# Mutations in a minibinder modelled against a MarR family regulator

The starting design is a helical minibinder of 66 residues, modelled against a MarR family transcriptional regulator from Hyphomicrobiales.

Target: MPRHLDPDTFGFIIGDLSRLMRAEMERRIAQAGLSVTPAEGRTLANIARIGCVRQNVLAERMGLEAMTLSTYLDRLEARGLVSRKPDPADRRAKLVDLTPAADAVLDHVRRISEQLRADLSRGMPQARWGQLLEELKQIRADLAAMRSQAGDRPA

Starting design: PSEELIEILREILRLLRAGRLTAEERREARELVSRAYRRVMETKEPNAEEIVALANAVQDELFKFE

A model of the two together, with the target as the first chain:
């Protein structure tokens, strides 16, 4: 008899999808010949998603070490794609935002992302894909709420 | 004006801590945090330290839902 662990639990599927989506986006960004690396493109996309953000919070959201993100941001700032300013409320922190120059790179990254989505949904009616997305959004909201309550109740 | 932004950020923070914002209102609060940071980054704001301290607190609360 096989071991008593389902290889296709929701958790395993989500983890696999996250890894595979990132790998495929990185491959497509590299093939597109953008002026940024895949990691830099992912960094710009995350700032665009979050808005202006503290650098340490951005690193946490991206799952990056602080020094790794700092290196990416140094390169992006040198090229005029991001701007940074010391956080006046916390001198150990910096605020990070996009500049208008990032718009062209982000437009290209968005087109690549939409092409990948279109490839993934090719065999599925658009309404069904829309329903799937709404259900995943609800799961995300429910999980976030569970985590917020757990954080308010120490173990 | 600087004091109006501070009052709005305080109210949003209170409502977030009370669990009183909808998902749409949390998205709007995220936009407000970004505008508050940008205002401080791009201008000489009176009370910049308090504005950013409040924006930081709101951002921390918002990330609990993400």
């Amino acid at each position: 008899m096989p071991r008593h662990l389902d290889p296709d639990t929701f958790g395993f599927i989500i983890g696999d999808l996250s890894r595979l989506m990132r790998a495929e986006m990185e491959r497509r960004i590299a093939q597109a010949g953008l002026s940024v690396t895949p990691a830099e493109g992912r960094t710009l996309a995350n700032i665009a998603r979050i808005g202006c953000v503290r650098q340490n919070v951005l690193a946490e959201r991206m799952g990056l070490e602080a020094m790794t993100l700092s290196t990416y941001l140094d390169r992006l700032e040198a090229r005029g794609l991001v701007s940074r300013k010391p956080d006046p409320a916390d001198r150990r922190a910096k605020l990070v935002d996009l500049t208008p120059a990032a718009d062209a790179v982000l437009d290209h990254v968005r087109r690549i992302s939409e092409q990948l989505r279109a490839d993934l949904s090719r065999g599925m009616p658009q309404a069904r894909w829309g329903q799937l997305l709404e259900e995943l959004k609800q799961i995300r909201a429910d999980l976030a709420a569970m985590r917020s309550q757990a954080g308010d109740r120490p173990a | 004006p600087s004091e109006e932004l501070i009052e709005i950020l305080r109210e949003i923070l209170r409502l977030l801590r009370a669990g009183r914002l909808t998902a749409e209102e949390r998205r709007e609060a995220r936009e407000l945090v970004s505008r508050a940071y940008r205002r401080v980054m791009e201008t000489k704001e009176p009370n910049a330290e308090e504005i950013v301290a409040l924006a930081n607190a709101v951002q921390d609360e918002l990330f609990k839902f993400e």

The binder meets the target mainly through its second and third helices. Helix 2 lies along target residues Ile50 to Val53 and the strands carrying Lys85, Leu95 and Asp97. Helix 3 runs from the target's Pro88–Ala89 loop past Arg54 to the helix bearing Val57 and Arg61.

All structures and effects described here come from computation, and none has been measured. Each step mutates the working design, the best binder so far, and is compared with it.

## 1. K64Y

Binder Lys64, near the end of helix 3, only grazes target Ala144 and Ser148. Replacing it with tyrosine leaves predicted affinity essentially unchanged. The ring rests against target Arg153 and Pro154, and binder Glu61 gains a salt bridge to Arg153, while binder Val40 loses touch with target Pro88. These new contacts at the target's C-terminal tail seem to add little, and Lys64 stays.

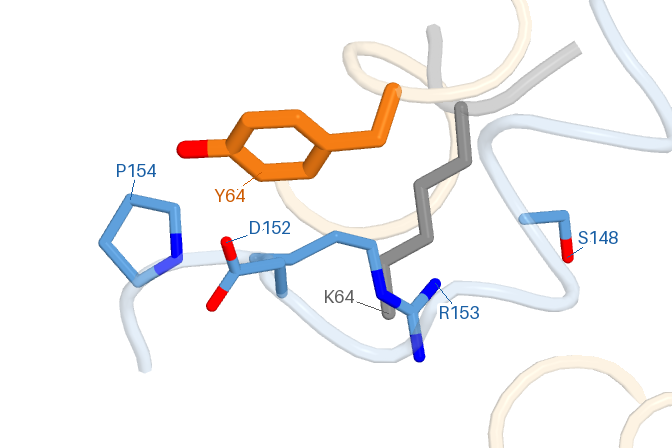
K64Y beside target Ser148, Asp152, Arg153 and Pro154, with the old side chain in gray, the new one in orange and target residues in blue. Each close-up shows one of several predicted models, with close polar atoms joined by dashes; a bond that most other predictions lack is treated as absent in the text.

## 2. E49K

This mutation reverses the charge of binder Glu49, which lies against target Ala89 early in helix 3. The predicted effect is neutral. Lysine reaches Pro88 as well as Ala89, but neither side chain has a charged partner on the target, which probably explains the indifference. The working design keeps Glu49.

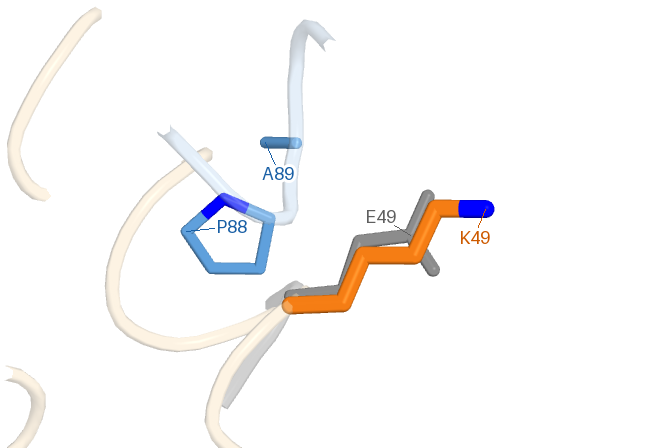
E49K with target Pro88 and Ala89.

## 3. V52T

Binder Val52 sits against the same Pro88–Ala89 loop of the target. Threonine keeps its branched shape but exchanges a methyl group for a hydroxyl. Predicted affinity increases, and V52T enters the working design.

Thr52 touches the same residues and shows no new hydrogen bond, so its own contacts do not explain the gain. A subtle reseating may contribute, since binder Ser34, Ala48 and Phe63 now reach target Cys52, Pro88 and Glu60, respectively.

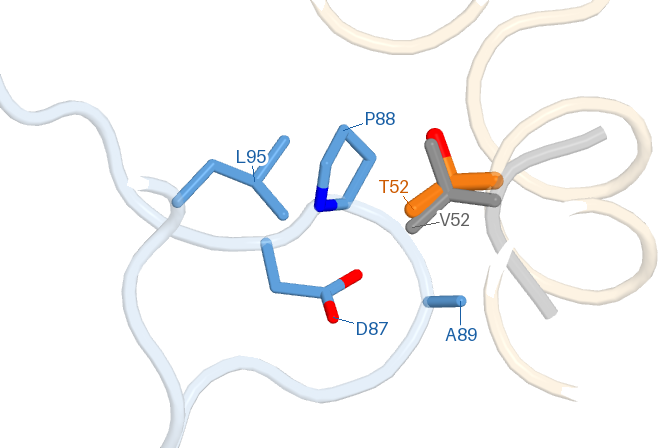
V52T among target Asp87, Pro88, Ala89 and Leu95.

## 4. A48F

Phenylalanine replaces binder Ala48, a small helix 3 residue in contact with target Pro88. The predicted effect is negative. The ring finds no partner beyond Pro88, and the binder's neighbouring Glu49 shifts from Ala89 to Pro88. The added bulk may disturb the seating of this loop, and Ala48 is retained.

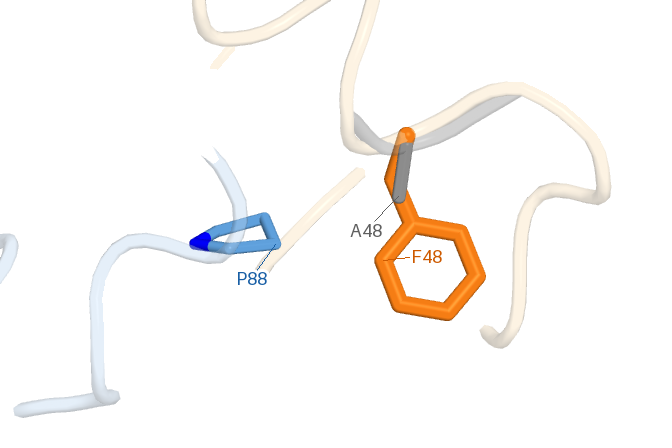
A48F next to target Pro88.

## 5. E66R

The binder's last residue, Glu66, lies against target Arg61 and forms a salt bridge with it. With arginine in its place, predicted affinity holds steady. Arg66 still touches Arg61, though the two now carry like charges, and binder Asn56 gains a hydrogen bond to target Arg54. A salt bridge at a presumably mobile chain end may be worth little. The mutation is not carried forward.

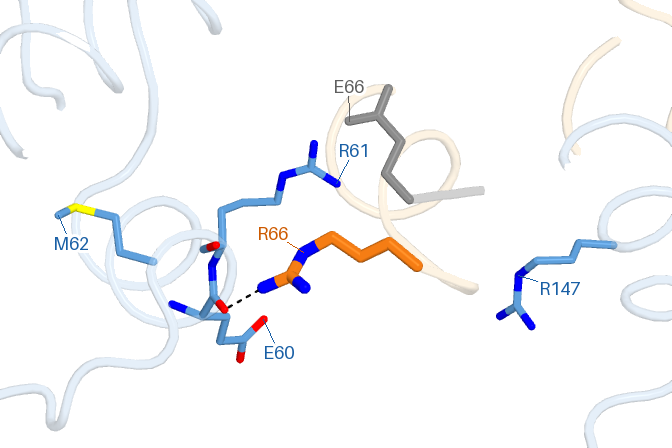
E66R near target Glu60, Arg61, Met62 and Arg147, with the old binder superimposed on the new pose.

## 6. Q59L

In helix 3, binder Gln59 hydrogen-bonds to target Arg54 and contacts Val57. Leucine is similar in size but nonpolar. Predicted affinity decreases sharply. Leu59 loses both interactions and merely brushes target Val53, which suggests that this position needs a polar tip able to engage the arginine. Gln59 remains in the working design.

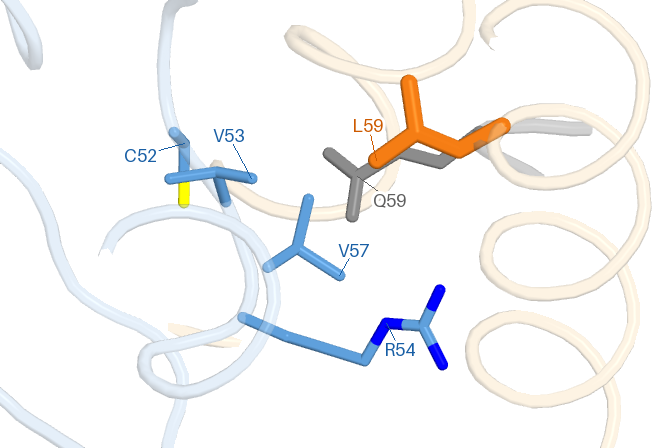
Q59L with target Cys52, Val53, Arg54 and Val57.

## 7. M41I

Binder Met41 extends from helix 2 across the target's strands, touching Ser83, Arg84, Lys85, Leu95 and Asp97. Mutation to isoleucine has no appreciable predicted effect. The shorter side chain keeps only Lys85 and Leu95, and the backbone of binder Val40 loses its hydrogen bond to Lys85, while binder Asn56 gains one to target Arg54. Methionine's wider reach appears dispensable, but isoleucine offers no advantage and is set aside.

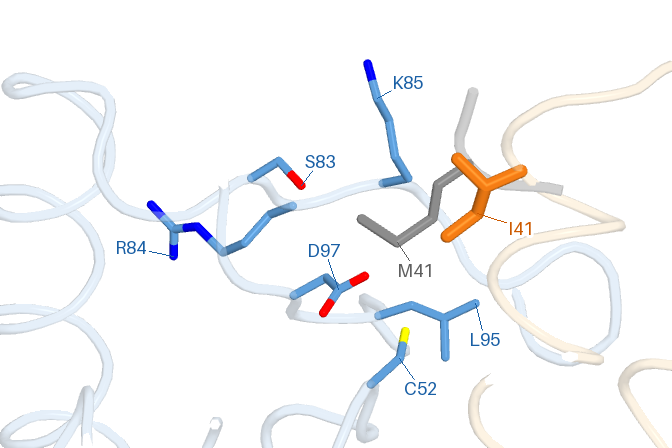
M41I against target Cys52, Ser83, Arg84, Lys85, Leu95 and Asp97.

## 8. D60M

Methionine takes the place of binder Asp60, which forms a salt bridge with target Arg54 from helix 3. Predicted affinity decreases. Met60 lies against the arginine but cannot pair with its charge. Binder Gln59 also loses its hydrogen bond to Arg54, and binder Ser34 loses its packing with target Gly51 and Cys52. Nonpolar contact seems a poor substitute for the ion pair, so Asp60 is kept.

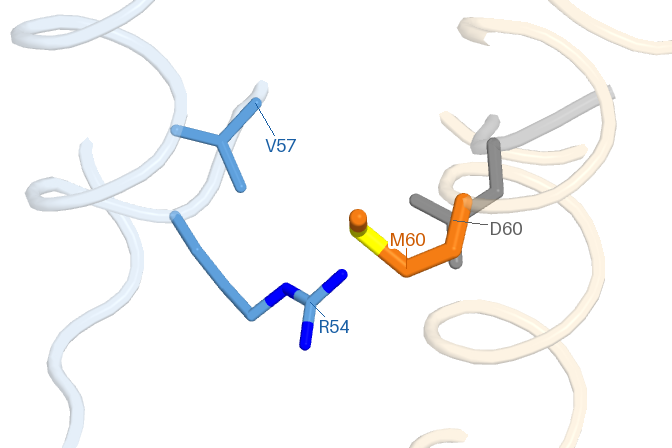
D60M beside target Arg54 and Val57.

## 9. N56D

Binder Asn56, in the middle of helix 3, rests against target Arg54 and hydrogen-bonds to it through the backbone, while its side chain bonds to target Asp87. Aspartate has nearly the same shape but carries a negative charge. The predicted effect is negative, and Asn56 stays.

Asp56 forms a salt bridge with Arg54, yet both original hydrogen bonds disappear. A likely reason is that an amide can donate a hydrogen bond to Asp87, whereas a carboxylate cannot and would tend to repel it.

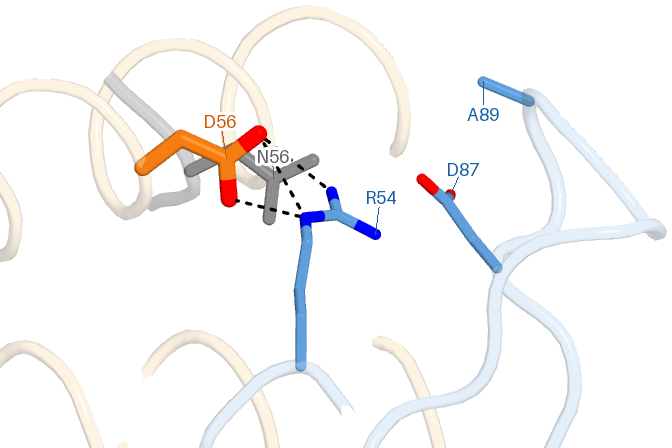
N56D with target Arg54, Asp87 and Ala89.

## 10. Y37R

The ring of binder Tyr37, on helix 2, covers target Cys52, Val53 and Leu95. When it becomes arginine, the predicted effect is strongly negative. Arg37 hydrogen-bonds to the Cys52 backbone and still touches Leu95, but it gives up Val53 and brings a positive charge close to target Arg54. Binder Asn56 also loses its backbone bond to Arg54. Poorer coverage of a nonpolar patch and charge repulsion probably both contribute, and the mutation is discarded.

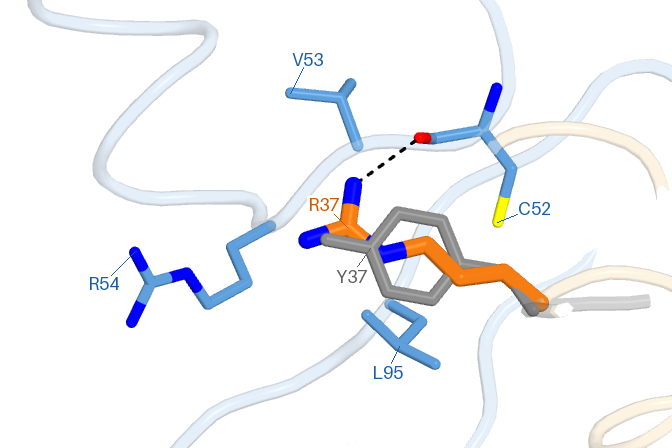
Y37R among target Cys52, Val53, Arg54 and Leu95.

## 11. F63V

Binder Phe63, late in helix 3, leans against target Glu60 and Arg61 and is replaced by the much smaller valine. The predicted effect is positive, so F63V joins V52T in the working design.

Val63 makes only light contact with target Val57 and Glu60, while binder Met41 now reaches target Cys52. These contacts give no clear reason for the gain, although removing a bulky ring from charged surroundings may let the helix settle more comfortably.

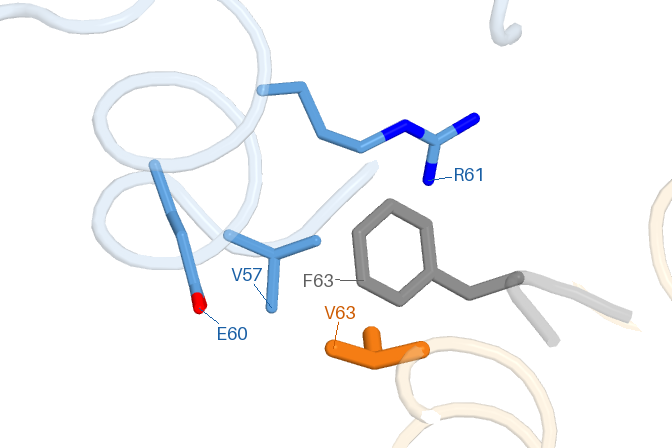
F63V near target Val57, Glu60 and Arg61.

## 12. M41Y

Binder Met41 now touches target Cys52, Ser83 to Lys85, and Leu95 to Asp97. Substituting tyrosine decreases predicted affinity. Tyr41 keeps only Lys85 and Leu95, binder Val40 loses its backbone bond to Lys85, and binder Tyr37 parts from target Val53. Isoleucine showed similar losses without a penalty in step 7, so the difference may lie in accommodating a large, rigid ring. Methionine is retained.

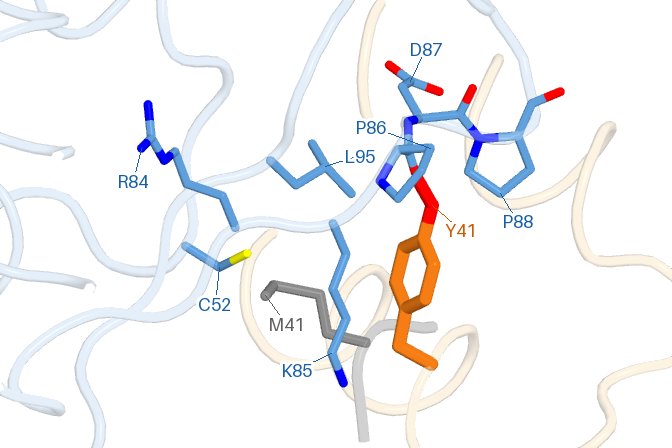
M41Y with target Cys52, Arg84 to Pro88, and Leu95.

## 13. N56Q

Glutamine preserves the amide of binder Asn56, which links target Arg54 and Asp87, and lengthens the side chain by one methylene. A large decrease in predicted affinity follows. Gln56 still touches Arg54 but bonds to neither residue. Binder Tyr37 and Gln59 lose their hydrogen bonds to Arg54 as well, although binder Thr52 picks one up with Asp87.

Together with step 9, this suggests that the site needs both the amide and the short reach of asparagine, which stays in place.

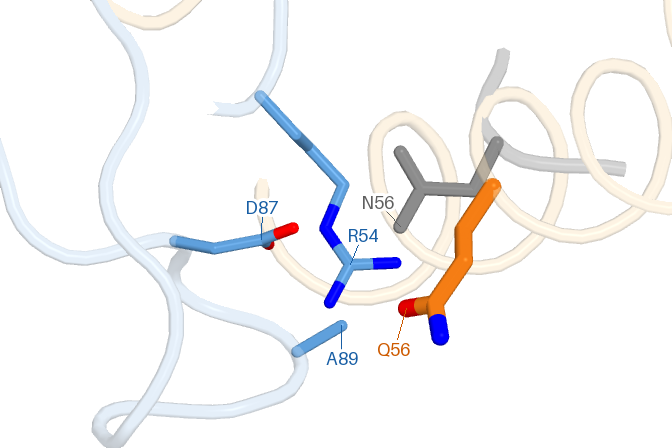
N56Q beside target Arg54, Asp87 and Ala89.

## 14. R38E

Binder Arg38, on helix 2, touches target Cys52 and forms a salt bridge with Asp97. On reversal of its charge to glutamate, predicted affinity decreases. Glu38 keeps the Cys52 contact but places a negative charge near Asp97. Exchanging attraction for repulsion is the probable cause, and a new hydrogen bond from binder Ser34 to the target's Ile50 backbone does not make up for it. The working design keeps Arg38.

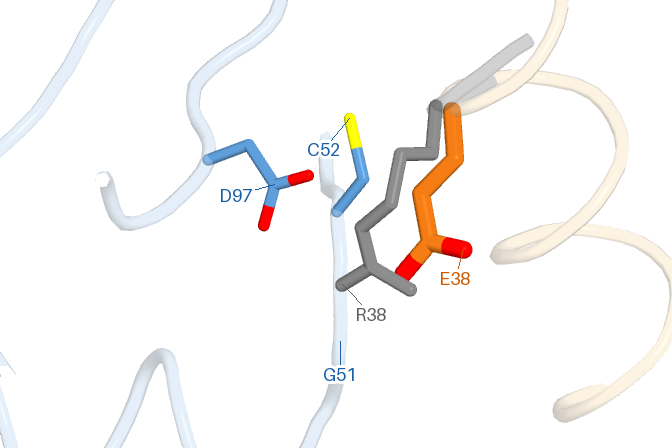
R38E with target Gly51, Cys52 and Asp97.

## 15. E49V

Binder Glu49, still against target Ala89, is changed to the small, nonpolar valine. Predicted affinity is about the same. Val49 touches Pro88 instead of Ala89, and no other contact changes. With acidic, basic and nonpolar residues all faring alike, this position appears permissive. Glu49 is left as it is.

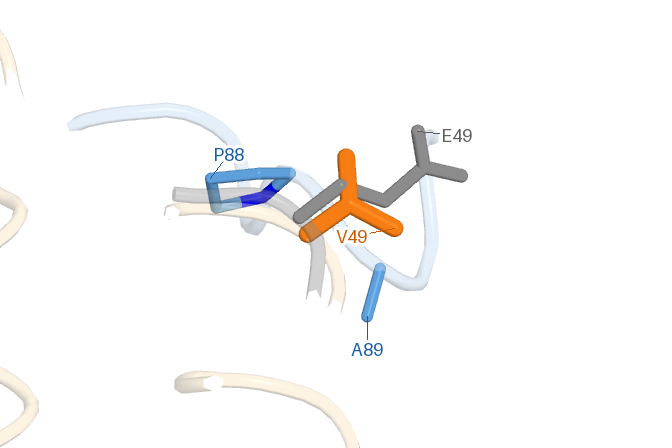
E49V next to target Pro88 and Ala89.

## 16. Q59E

Binder Gln59 hydrogen-bonds to target Arg54 and lies against both Arg54 and Val57. Glutamate turns its amide into a carboxylate of similar shape. Predicted affinity increases, and Q59E is added to the working design.

Glu59 preserves the packing and forms a salt bridge with Arg54. Elsewhere, binder Arg30 gains hydrogen bonds to the backbone of target Ile50 and Cys52. The result complements step 6: taking a polar partner from Arg54 is costly, and offering it a charged one probably accounts for much of this gain.

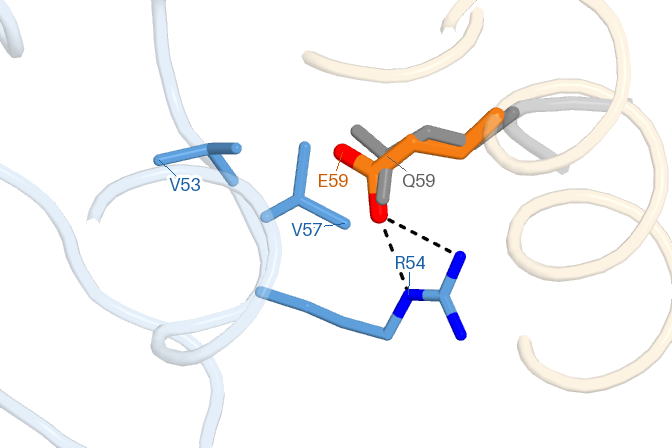
Q59E with target Val53, Arg54 and Val57.

## 17. Y37V

Binder Tyr37 covers target Cys52, Val53 and Leu95, and at this stage also hydrogen-bonds to Arg54. Valine offers a smaller, purely nonpolar side chain. The predicted effect is negative and large. Val37 keeps Cys52 and Leu95 but loses Val53 and Arg54, while binder Arg30 and Ser34 lose hydrogen bonds to the target's Ile50 backbone. As arginine also fared badly, the position seems to need tyrosine's broad ring, and perhaps its hydroxyl. Tyr37 is kept.

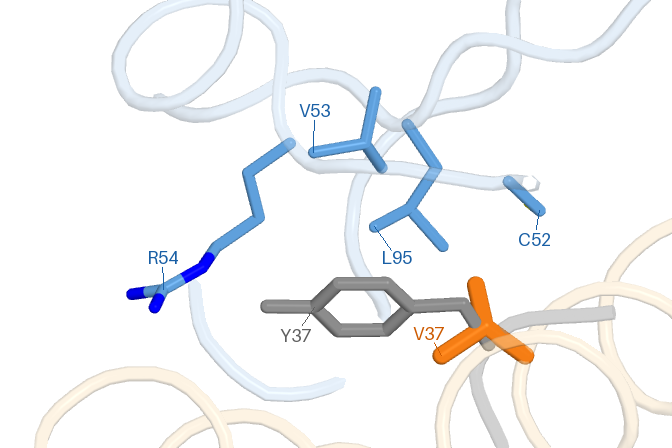
Y37V among target Cys52, Val53, Arg54 and Leu95.

## 18. S34T

Binder Ser34, on helix 2, sits against target Gly51 and Cys52 and hydrogen-bonds to the backbone of Ile50 and Cys52. Threonine adds a methyl group while keeping the hydroxyl. The predicted effect is negligible. Thr34 retains the packing and the Cys52 bond but loses the Ile50 bond, and binder Lys64 gains a salt bridge with target Asp152. Either small hydroxyl residue seems to suit this loop, and Ser34 stays.

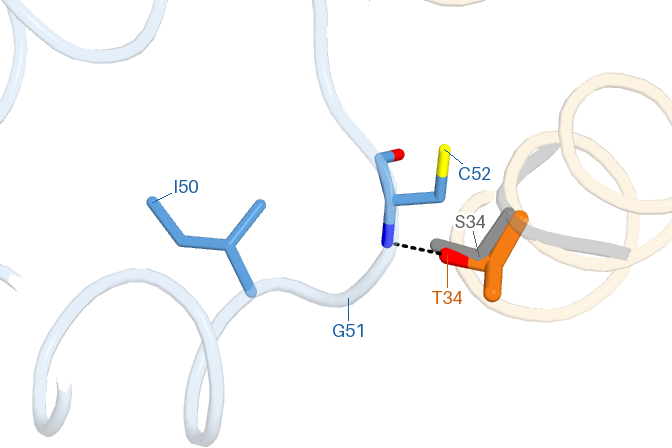
S34T beside target Ile50, Gly51 and Cys52.

## The final design

The best design overall carries V52T, F63V and Q59E. Its predicted affinity is far higher than that of the starting design, and its interface is modelled with confidence.

Final design: PSEELIEILREILRLLRAGRLTAEERREARELVSRAYRRVMETKEPNAEEITALANAVEDELVKFE

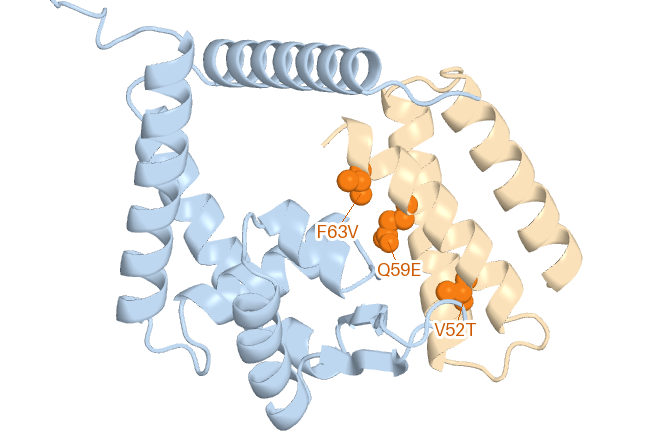
The whole final complex, with the target in pale blue, the binder in pale orange and the side chains that differ from the start as orange spheres.

## What the predictions favor for this target

The predictions favor a binder that surrounds target Arg54 with polar partners. Acidic residues at binder positions 59 and 60 pair with its charge, and asparagine at 56 links it to target Asp87. On helix 2, they favor tyrosine at 37 over the target's Cys52, Val53 and Leu95, and arginine at 38 opposite target Asp97. Methionine or isoleucine suits position 41 against the target's strands, and serine or threonine suits position 34 against its Gly51–Cys52 loop.

Compact side chains are preferred along the rest of helix 3: alanine at 48 and threonine at 52 beside target Pro88, and valine at 63 near target Val57. Binder positions 49, 64 and 66 tolerate the changes tried.

The predictions disfavor nonpolar residues at 59 or 60, a longer or acidic residue at 56, a small or positively charged residue at 37, a negative charge at 38, and bulky rings at 41, 48 or 63.